A methionine on a helix, with a glutamate one turn away, marks the middle of this binding site on the short-chain dehydrogenase/reductase SDR from Vulcanisaeta moutnovskia. The binder is a nanobody of 120 residues. The effect of each mutation, like every structure described here, is computed rather than measured.

Target sequence: MGKLDGRVSMVTGAGSGIGRAIALLFASEGSKVVVTDVNDKGGEETANMIRGNGGDALFVHADVSRASDCENAIREAVKRYGQLDILVNNAGIDLPRASLRLIFLRMSSIRSLA

Starting nanobody: QVQLQESGGGLVQAGGSLRLSCAASGSISDVFLMGWYRQAPGKEREFVAGISTIGITYYADSVKGRFTISRDNDTVYLQMNSLKPEDTAVYYCAAERDYYSSSGRGIKYWGQGTQVTVSS

Predicted structure:
Amino acid sequence: MGKLDGRVSMVTGAGSGIGRAIALLFASEGSKVVVTDVNDKGGEETANMIRGNGGDALFVHADVSRASDCENAIREAVKRYGQLDILVNNAGIDLPRASLRLIFLRMSSIRSLA
Amino acid sequence: QVQLQESGGGLVQAGGSLRLSCAASGSISDVFLMGWYRQAPGKEREFVAGISTIGITYYADSVKGRFTISRDNDTVYLQMNSLKPEDTAVYYCAAERDYYSSSGRGIKYWGQGTQVTVSS
């Protein structure tokens, strides 16, 4: 059993680098993963890696500096998976040391309003 | 500052096997994913297989079940079985490091490439 079985995670900036590393790790722990990036090729590549390993992933193009892109990405995550439990906001932060950063944000499930 | 040395390419008949090797050296402590991409004539370079530092493997759908990636220390291997003419391409070893700089997110290092030719 993975530590994130039954969870849906969104990772921003996940088409390469540390964001990709986080997305791949979360998927290996059982999370469904929404990969967001402005780079379509890199983002789809990450989603394909996850699916090729037996995981479940969705790529959504998103420029996180734009509120409408963020809202759309959340909408797409809920549309596909029915919930969103974890957000890793990687795209706007450059870390000076190479490490996996587990950011568990408490988010109400969007579906909890139903 | 990562050096990647590929070997093992060549000419093989359809249904045959090849084993590619990629030895990594240099500043590899930040590398989280190593693997192979390939580029057939007139096509874009595409992901083939990868292996993480903790041993998790990833495969493109087109090679799943036929190719096996493995790792021994700083050397990564691609065992290619049941080869098809469609697998003909230059195969590139790649190493991807964690993002560390303000501009260098997703830095990849590439080997020189090794030709794989599968004849019918």

Numbering is sequential along each chain and follows no antibody scheme. All mutations are in the binder, and each variant is compared with its parent, the best design so far.

## Variant 1: positions 56 and 100

The mutations are p.Ile56Glu in CDR2 and p.Tyr100Pro in CDR3. Ile56 grazes target Ser28 and Asn53, while Tyr100 has no steady contact. Once both are made, binding is expected to decrease, and the starting design remains the parent. No reliable pose emerges. Proline may constrain the loop unfavorably, but such sparse contacts do not explain the loss.

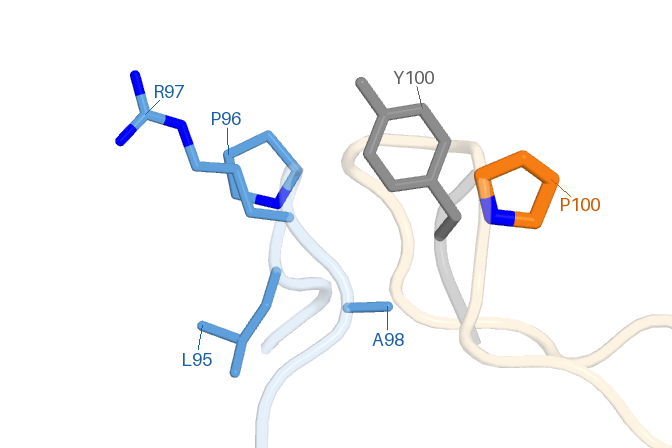
p.Tyr100Pro overlaid on the parent's pose near target Leu95, Pro96, Arg97 and Ala98, with the old side chain gray, the new one orange and target residues blue. The close-ups each come from a single predicted structure, whose polar contacts are dashed; a bond that most other predictions lack is treated as absent in the text.

## Variant 2: position 57

In CDR2, p.Thr57Asn replaces a residue that forms a backbone hydrogen bond with target Asn53. The binder's predicted hold stays about level, and the parent is retained. Asn57 only brushes Asn53, while binder Tyr100 now rests against target Asn90. Either the hydrogen bond contributes little or the new contact offsets its loss.

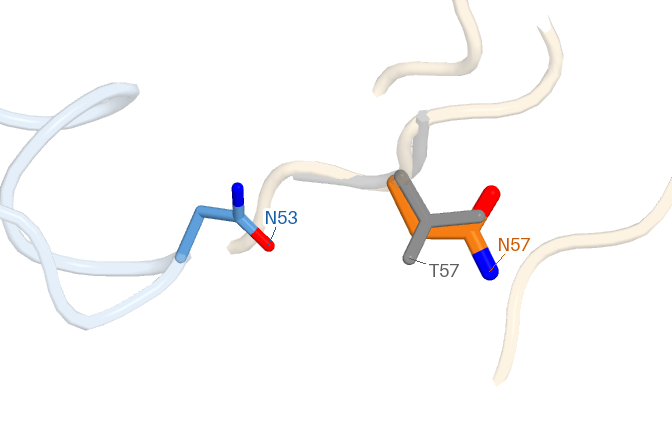
p.Thr57Asn beside target Asn53.

## Variant 3: positions 99 and 108

Both p.Tyr99Trp and p.Lys108Phe lie in CDR3. Tyr99 lightly touches target Ile18, and Lys108 forms a salt bridge with target Glu45 while sitting near the like charge of target Arg20. The variant is dropped, with weaker predicted binding. Its placement is uncertain. Phenylalanine cannot supply the salt bridge, although the bulkier tryptophan could also be responsible.

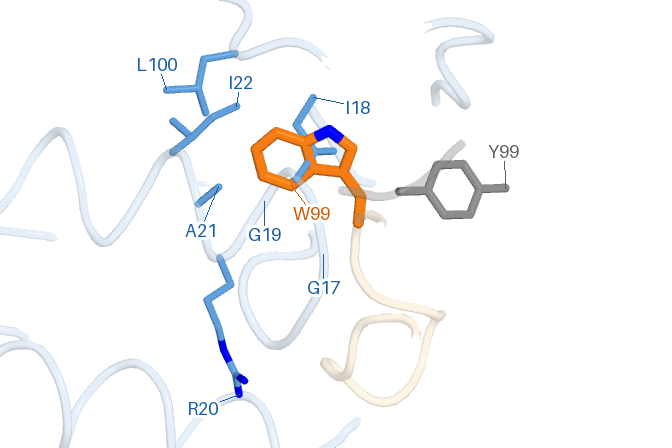
p.Tyr99Trp overlaid on the parent's pose near target Gly17 through Ile22 and Leu100.

## Variant 4: positions 102 and 108

Here p.Ser102Asn changes a CDR3 residue without a stable contact, and p.Lys108Gln changes the partner of target Glu45. With this pair, binding is expected to fall below that of the parent, which stays. No dependable complex is obtained. Both replacements of Lys108 remove its charge, suggesting that attraction to Glu45 outweighs repulsion from target Arg20, though neither is tested alone.

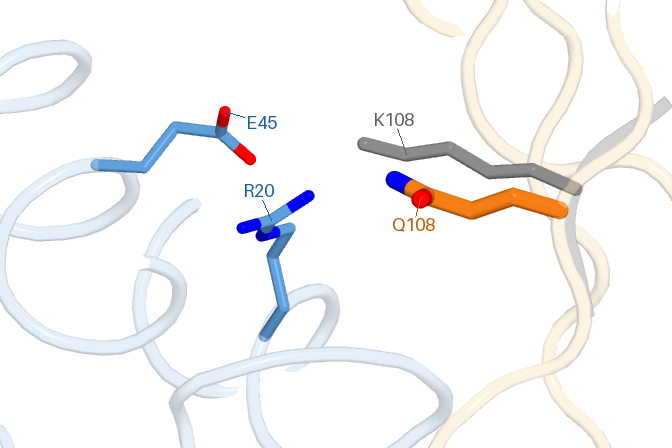
p.Lys108Gln with target Arg20 and Glu45.

## Variant 5: positions 33 and 58

This variant combines p.Leu33Ile in CDR1 with p.Tyr58Trp in CDR2. Leu33 lies against target Met49, and Tyr58 against target Leu24, Met49 and Asn53. Provided both mutations are present, the modelled hold loosens, so neither is kept. The binder has no well-defined position. Both new residues are hydrophobic, but earlier branching or a larger ring may fit poorly around Met49.

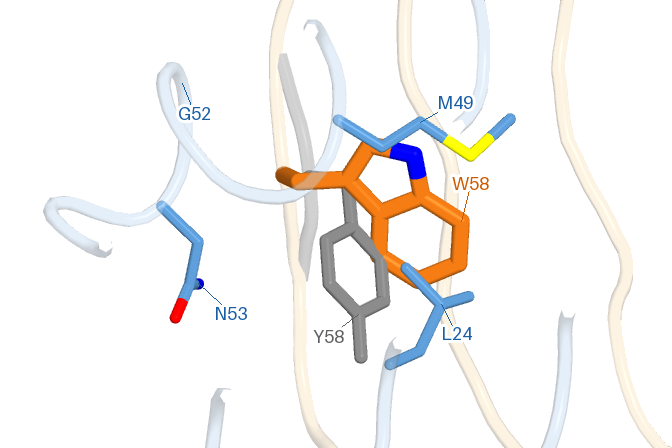
p.Tyr58Trp overlaid on the parent's pose among target Leu24, Met49, Gly52 and Asn53.

## Variant 6: positions 33 and 57

Next, p.Leu33Ile is paired with p.Thr57Glu, altering residues that meet target Met49 and Asn53, respectively. This variant is set aside, as it is predicted to bind worse. Its pose is unresolved. Isoleucine at 33 is shared with the previous variant, hinting that leucine's shape matters, but the added negative charge at 57 remains an alternative cause.

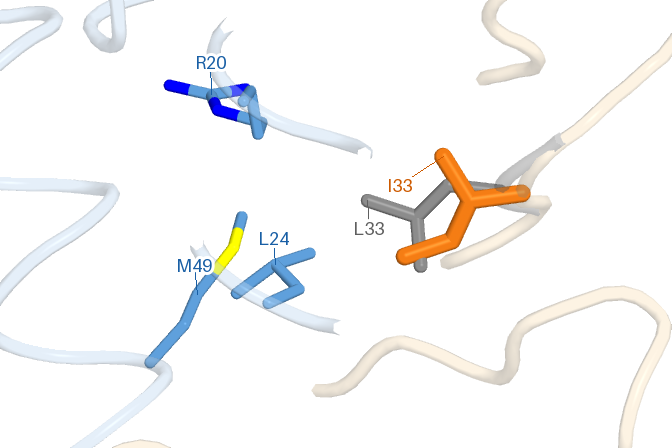
p.Leu33Ile overlaid on the parent's pose near target Arg20, Leu24 and Met49.

## Variant 7: positions 58 and 105

The mutation p.Tyr58Asn replaces the ring lying on target Leu24, Met49 and Asn53, while p.Arg105Leu replaces a CDR3 residue that skims target Ser16. Once these are introduced, expected binding decreases, and the parent stands. No trustworthy pose results. A short amide would cover the nonpolar patch poorly, although the effect of Leu105 cannot be separated out.

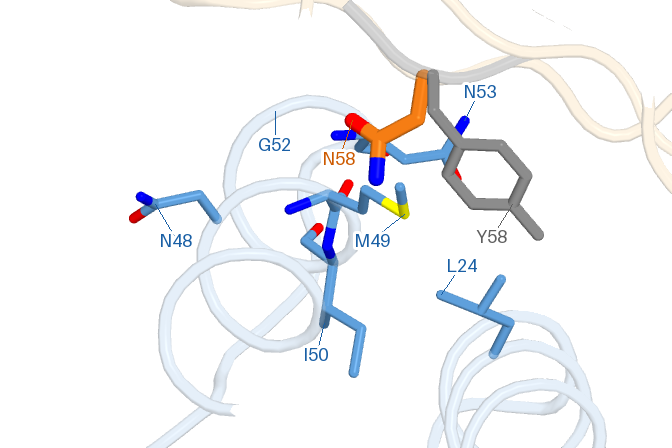
p.Tyr58Asn overlaid on the parent's pose near target Leu24, Met49, Ile50 and Asn53.

## Variant 8: position 58

A single mutation, p.Tyr58Ser, changes the same CDR2 contact with target Leu24, Met49 and Asn53. With serine present, the hold is predicted to loosen, and tyrosine is retained. The complex cannot be placed with confidence. This variant isolates position 58: keeping a hydroxyl is not enough, probably because the ring provides the reach and surface needed to cover Leu24 and Met49.

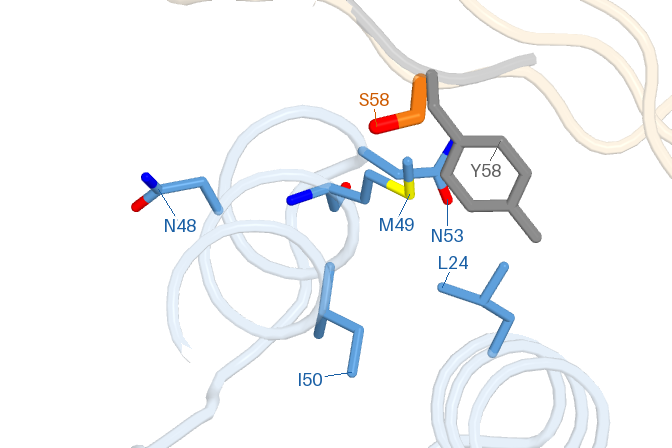
p.Tyr58Ser overlaid on the parent's pose near target Leu24, Asn48, Met49 and Asn53.

## Variant 9: positions 99 and 102

In CDR3, p.Tyr99Leu accompanies p.Ser102Thr. Tyr99 only grazes target Ile18, and Ser102 has no lasting contact. The pair is discarded, with poorer computed binding than the parent. No clear binding geometry emerges, and the parent's contacts do not account for the loss.

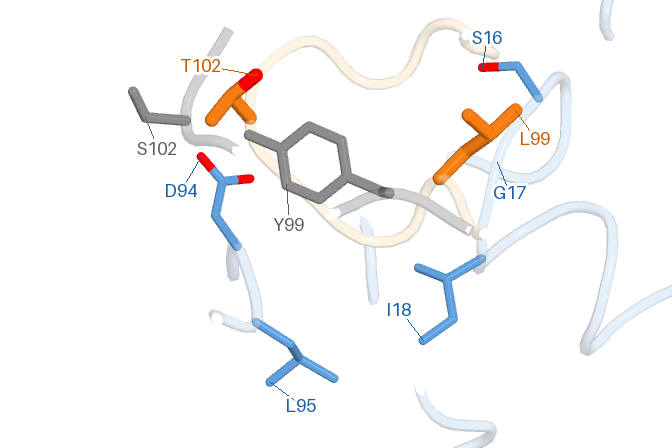
p.Tyr99Leu and p.Ser102Thr overlaid on the parent's pose near target Ser16, Gly17, Ile18, Asp94 and Leu95.

## Variant 10: positions 98 and 99

The mutations p.Asp98Leu and p.Tyr99Ser change adjacent CDR3 residues, each in marginal contact with target Ile18. Once both are made, binding is expected to increase, and this variant becomes the parent. Leu98 now packs against Ile18, whereas Ser99 makes no steady contact. Leucine is a plausible improvement over a carboxylate beside a nonpolar side chain, though the smaller serine may also help the loop settle.

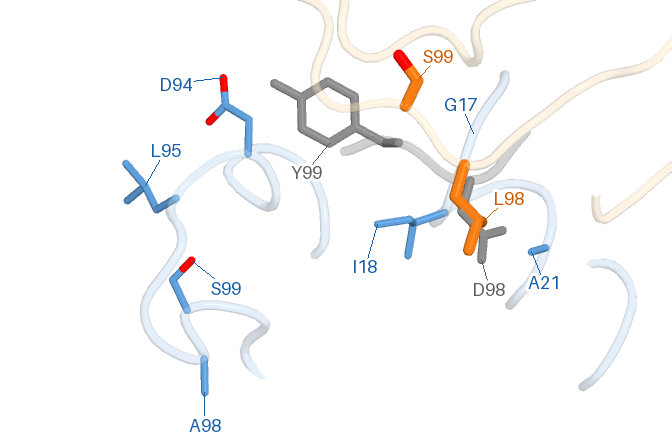
p.Asp98Leu and p.Tyr99Ser near target Gly17, Ile18, Ala21, Asp94 and Leu95.

## Variant 11: positions 57 and 96

This variant carries p.Thr57Trp in CDR2 and p.Glu96Ser in CDR3. Thr57 has its backbone hydrogen bond with target Asn53, while Glu96 forms a salt bridge with target Arg20 and a hydrogen bond to the backbone of target Gly17. With both mutations present, the predicted hold loosens sharply, and the parent stays. No reliable pose remains. Serine lacks the charge and reach of glutamate, a likely cost, but tryptophan's bulk may contribute.

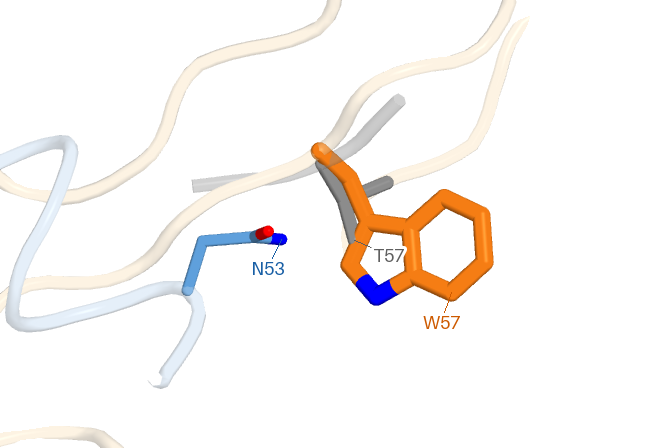
p.Thr57Trp overlaid on the parent's pose beside target Asn53.

## Variant 12: position 100

On its own, p.Tyr100Arg replaces a CDR3 residue with no consistent target contact. The variant is kept as the new parent, with stronger predicted binding. Arg100 lies against target Ile18. The gain belongs to this mutation, possibly because arginine's long, flexible chain reaches a nonpolar surface that tyrosine misses while leaving its charged tip exposed.

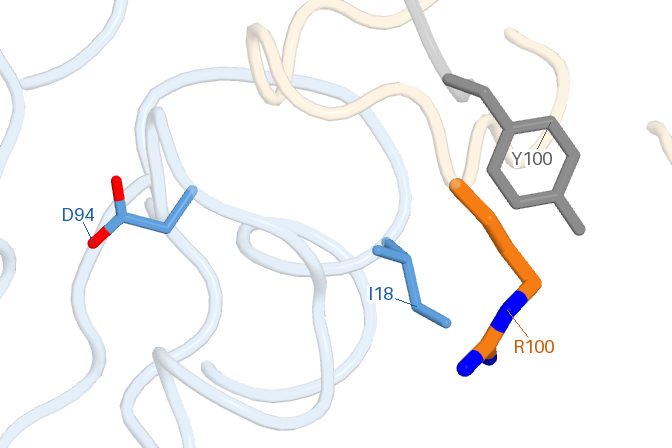
p.Tyr100Arg with target Ile18 and Asp94.

## Variant 13: positions 97 and 105

The mutations p.Arg97Thr and p.Arg105Glu replace CDR3 arginines that lightly touch target Gly17 and Ser16, respectively. Once they are combined, expected binding increases greatly, and both are carried forward. Thr97 still only brushes Gly17, but Glu105 forms a hydrogen bond with target Asn39. Less positive charge may also suit a site bearing target Arg20 and Lys41. Neither mutation can be credited alone.

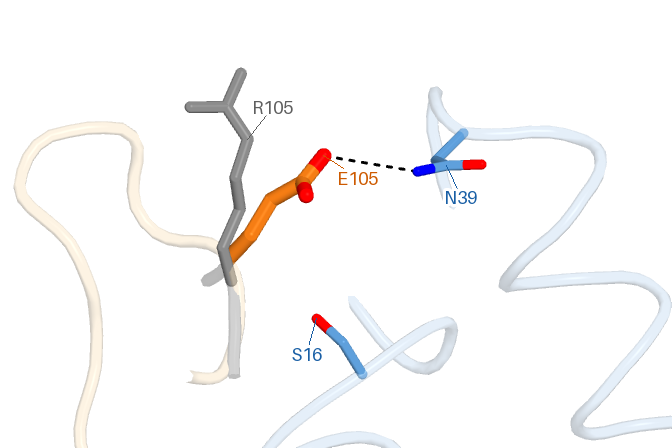
p.Arg105Glu with target Ser16 and Asn39.

## Variant 14: positions 28 and 30

In CDR1, p.Ile28Thr and p.Asp30Gly alter residues that make no steady contact with the target. With both present, the modelled hold is essentially unchanged, so the parent is retained. The new residues likewise stay clear of the interface. The hydrogen bond from binder Glu105 to target Asn39 disappears, suggesting that it does not by itself explain the preceding gain.

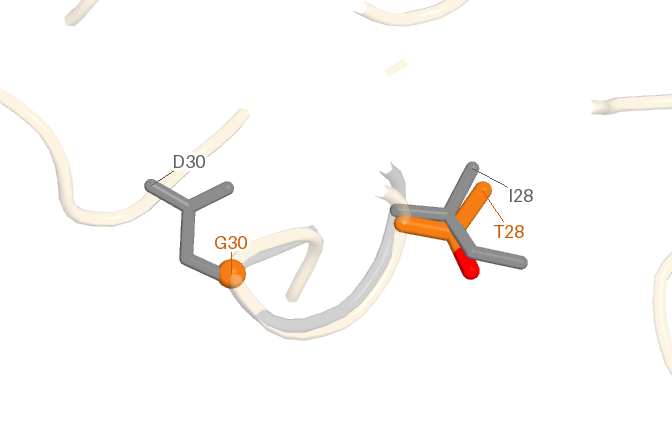
p.Ile28Thr and p.Asp30Gly, with no target residue close enough to be drawn.

## Variant 15: positions 98 and 100

Here p.Leu98Ile is combined with the reversion p.Arg100Tyr. Leu98 rests on target Ile18, while Arg100, in the current parent, only skims target Asn90, Ala91 and Gly92. The variant is dropped, with far weaker predicted binding. Its pose is indeterminate. The reversion undoes an earlier gain, and isoleucine's branching next to the backbone may further disturb the fit against Ile18.

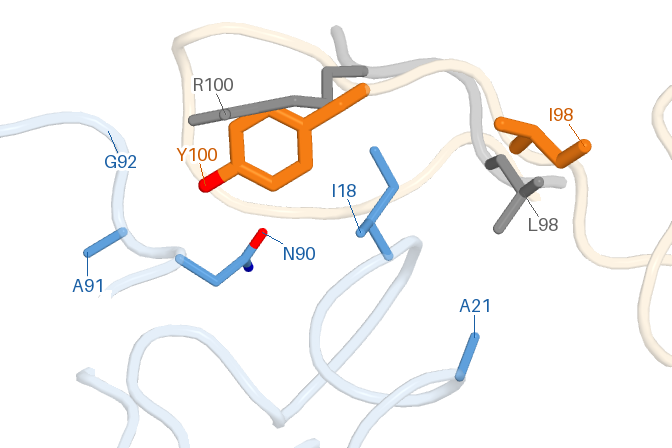
p.Arg100Tyr and p.Leu98Ile overlaid on the parent's pose near target Ile18, Ala21, Asn90, Ala91 and Gly92.

## Variant 16: positions 32 and 59

The mutation p.Phe32Ile replaces a CDR1 ring covering target Gly17, Arg20 and Ala21, and p.Tyr59Asn replaces a CDR2 residue grazing target Gly52. Once both are included, binding is expected to decrease steeply, and the parent stands.

Ile32 keeps Gly17 and Ala21 but loses Arg20, while Asn59 still grazes Gly52. In CDR3, Leu98 gains a main-chain hydrogen bond with target Ile18, and Arg100 packs against target Gly13 and hydrogen bonds to its backbone. Glu105 loses target Asn39. The new contacts evidently do not compensate. Loss of the flat ring against Arg20 is a plausible cause, though it is not isolated.

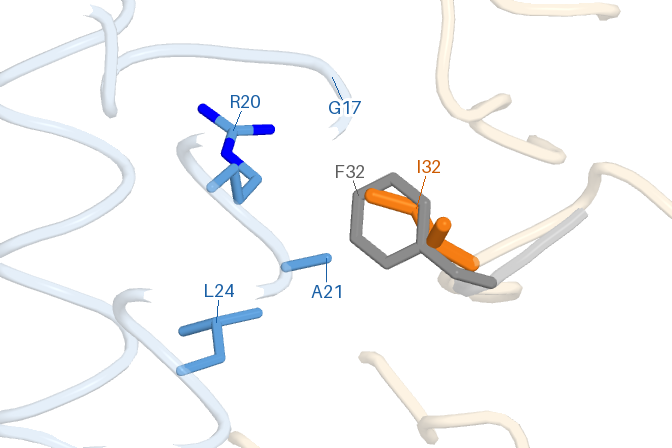
p.Phe32Ile with target Gly17, Arg20, Ala21 and Leu24.

## Variant 17: positions 32 and 96

Together, p.Phe32Ser and p.Glu96Leu change two residues that contact target Gly17 and Arg20, Phe32 through packing and Glu96 through polar bonds as well. With this pair, the hold is predicted to loosen greatly, and neither is adopted. No credible pose is found. The binder gives up both the ring and the carboxylate that meet Arg20, which probably leaves this helix poorly engaged.

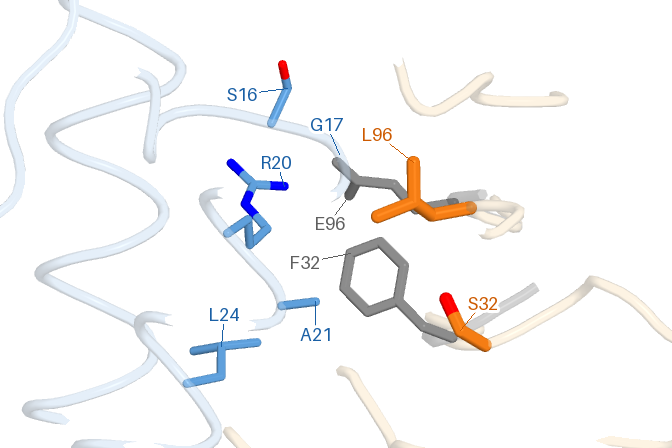
p.Phe32Ser and p.Glu96Leu overlaid on the parent's pose near target Ser16, Gly17, Arg20, Ala21 and Leu24.

## Variant 18: positions 33 and 58

The mutations p.Leu33Thr and p.Tyr58Leu alter two residues that pack against target Met49, with Tyr58 also reaching target Leu24 and Asn53. The variant is rejected, as its computed binding is much worse. It has no settled pose. Both side chains shrink, and threonine adds polarity, so the nonpolar patch is probably left incompletely covered.

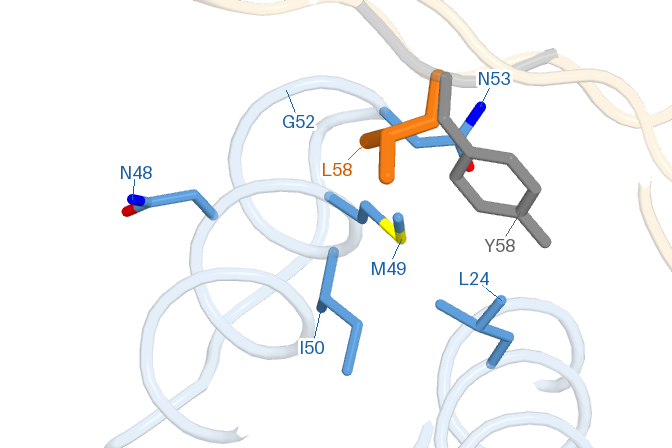
p.Tyr58Leu overlaid on the parent's pose near target Leu24, Met49, Gly52 and Asn53.

## The final design

The best design is variant 13, which has a confidently modelled interface and is predicted to bind far better than the start. It carries p.Arg97Thr, p.Asp98Leu, p.Tyr99Ser, p.Tyr100Arg and p.Arg105Glu, all in CDR3.

Final nanobody: QVQLQESGGGLVQAGGSLRLSCAASGSISDVFLMGWYRQAPGKEREFVAGISTIGITYYADSVKGRFTISRDNDTVYLQMNSLKPEDTAVYYCAAETLSRSSSGEGIKYWGQGTQVTVSS

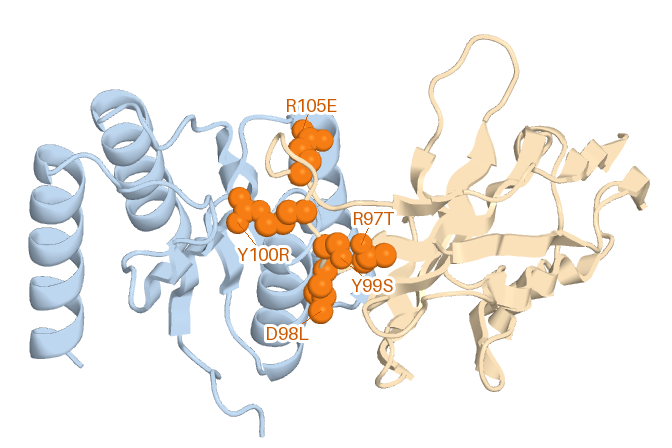
The whole final complex, with the target pale blue, the binder pale orange and side chains that differ from the start as orange spheres.

## What the target asks of a binder

The predictions favor close nonpolar packing around target Leu24 and Met49, supplied by binder Tyr58, with Leu33 and framework Phe47 also meeting Met49. They favor an aromatic ring at binder position 32 and a glutamate at 96, both facing target Gly17 and Arg20. Target Glu45 is met by the positive charge of binder Lys108 and a hydrogen bond from Tyr37. Other polar contacts persist without being tested by mutation: binder Glu44 and Arg45 with target Lys41, and binder Lys64 with the backbone of target Gly52.

The predicted gains come from CDR3. The favored loop has leucine at 98 against target Ile18 with a small serine beside it, arginine at 100, and threonine and glutamate in place of the arginines at 97 and 105. In the final model, binder Glu105 hydrogen bonds to target Asn39, and the backbone of binder Gly106 to target Ser16.

The predictions argue against shrinking or reshaping binder Phe32, Leu33, Tyr58 or Leu98, and against removing the charge of Glu96 or Lys108. Among these, only Tyr58 is mutated alone, so the other cautions rest on paired changes. Binder positions 28 and 30 appear tolerant, and position 57 accepts asparagine, but none of these changes offers a predicted gain.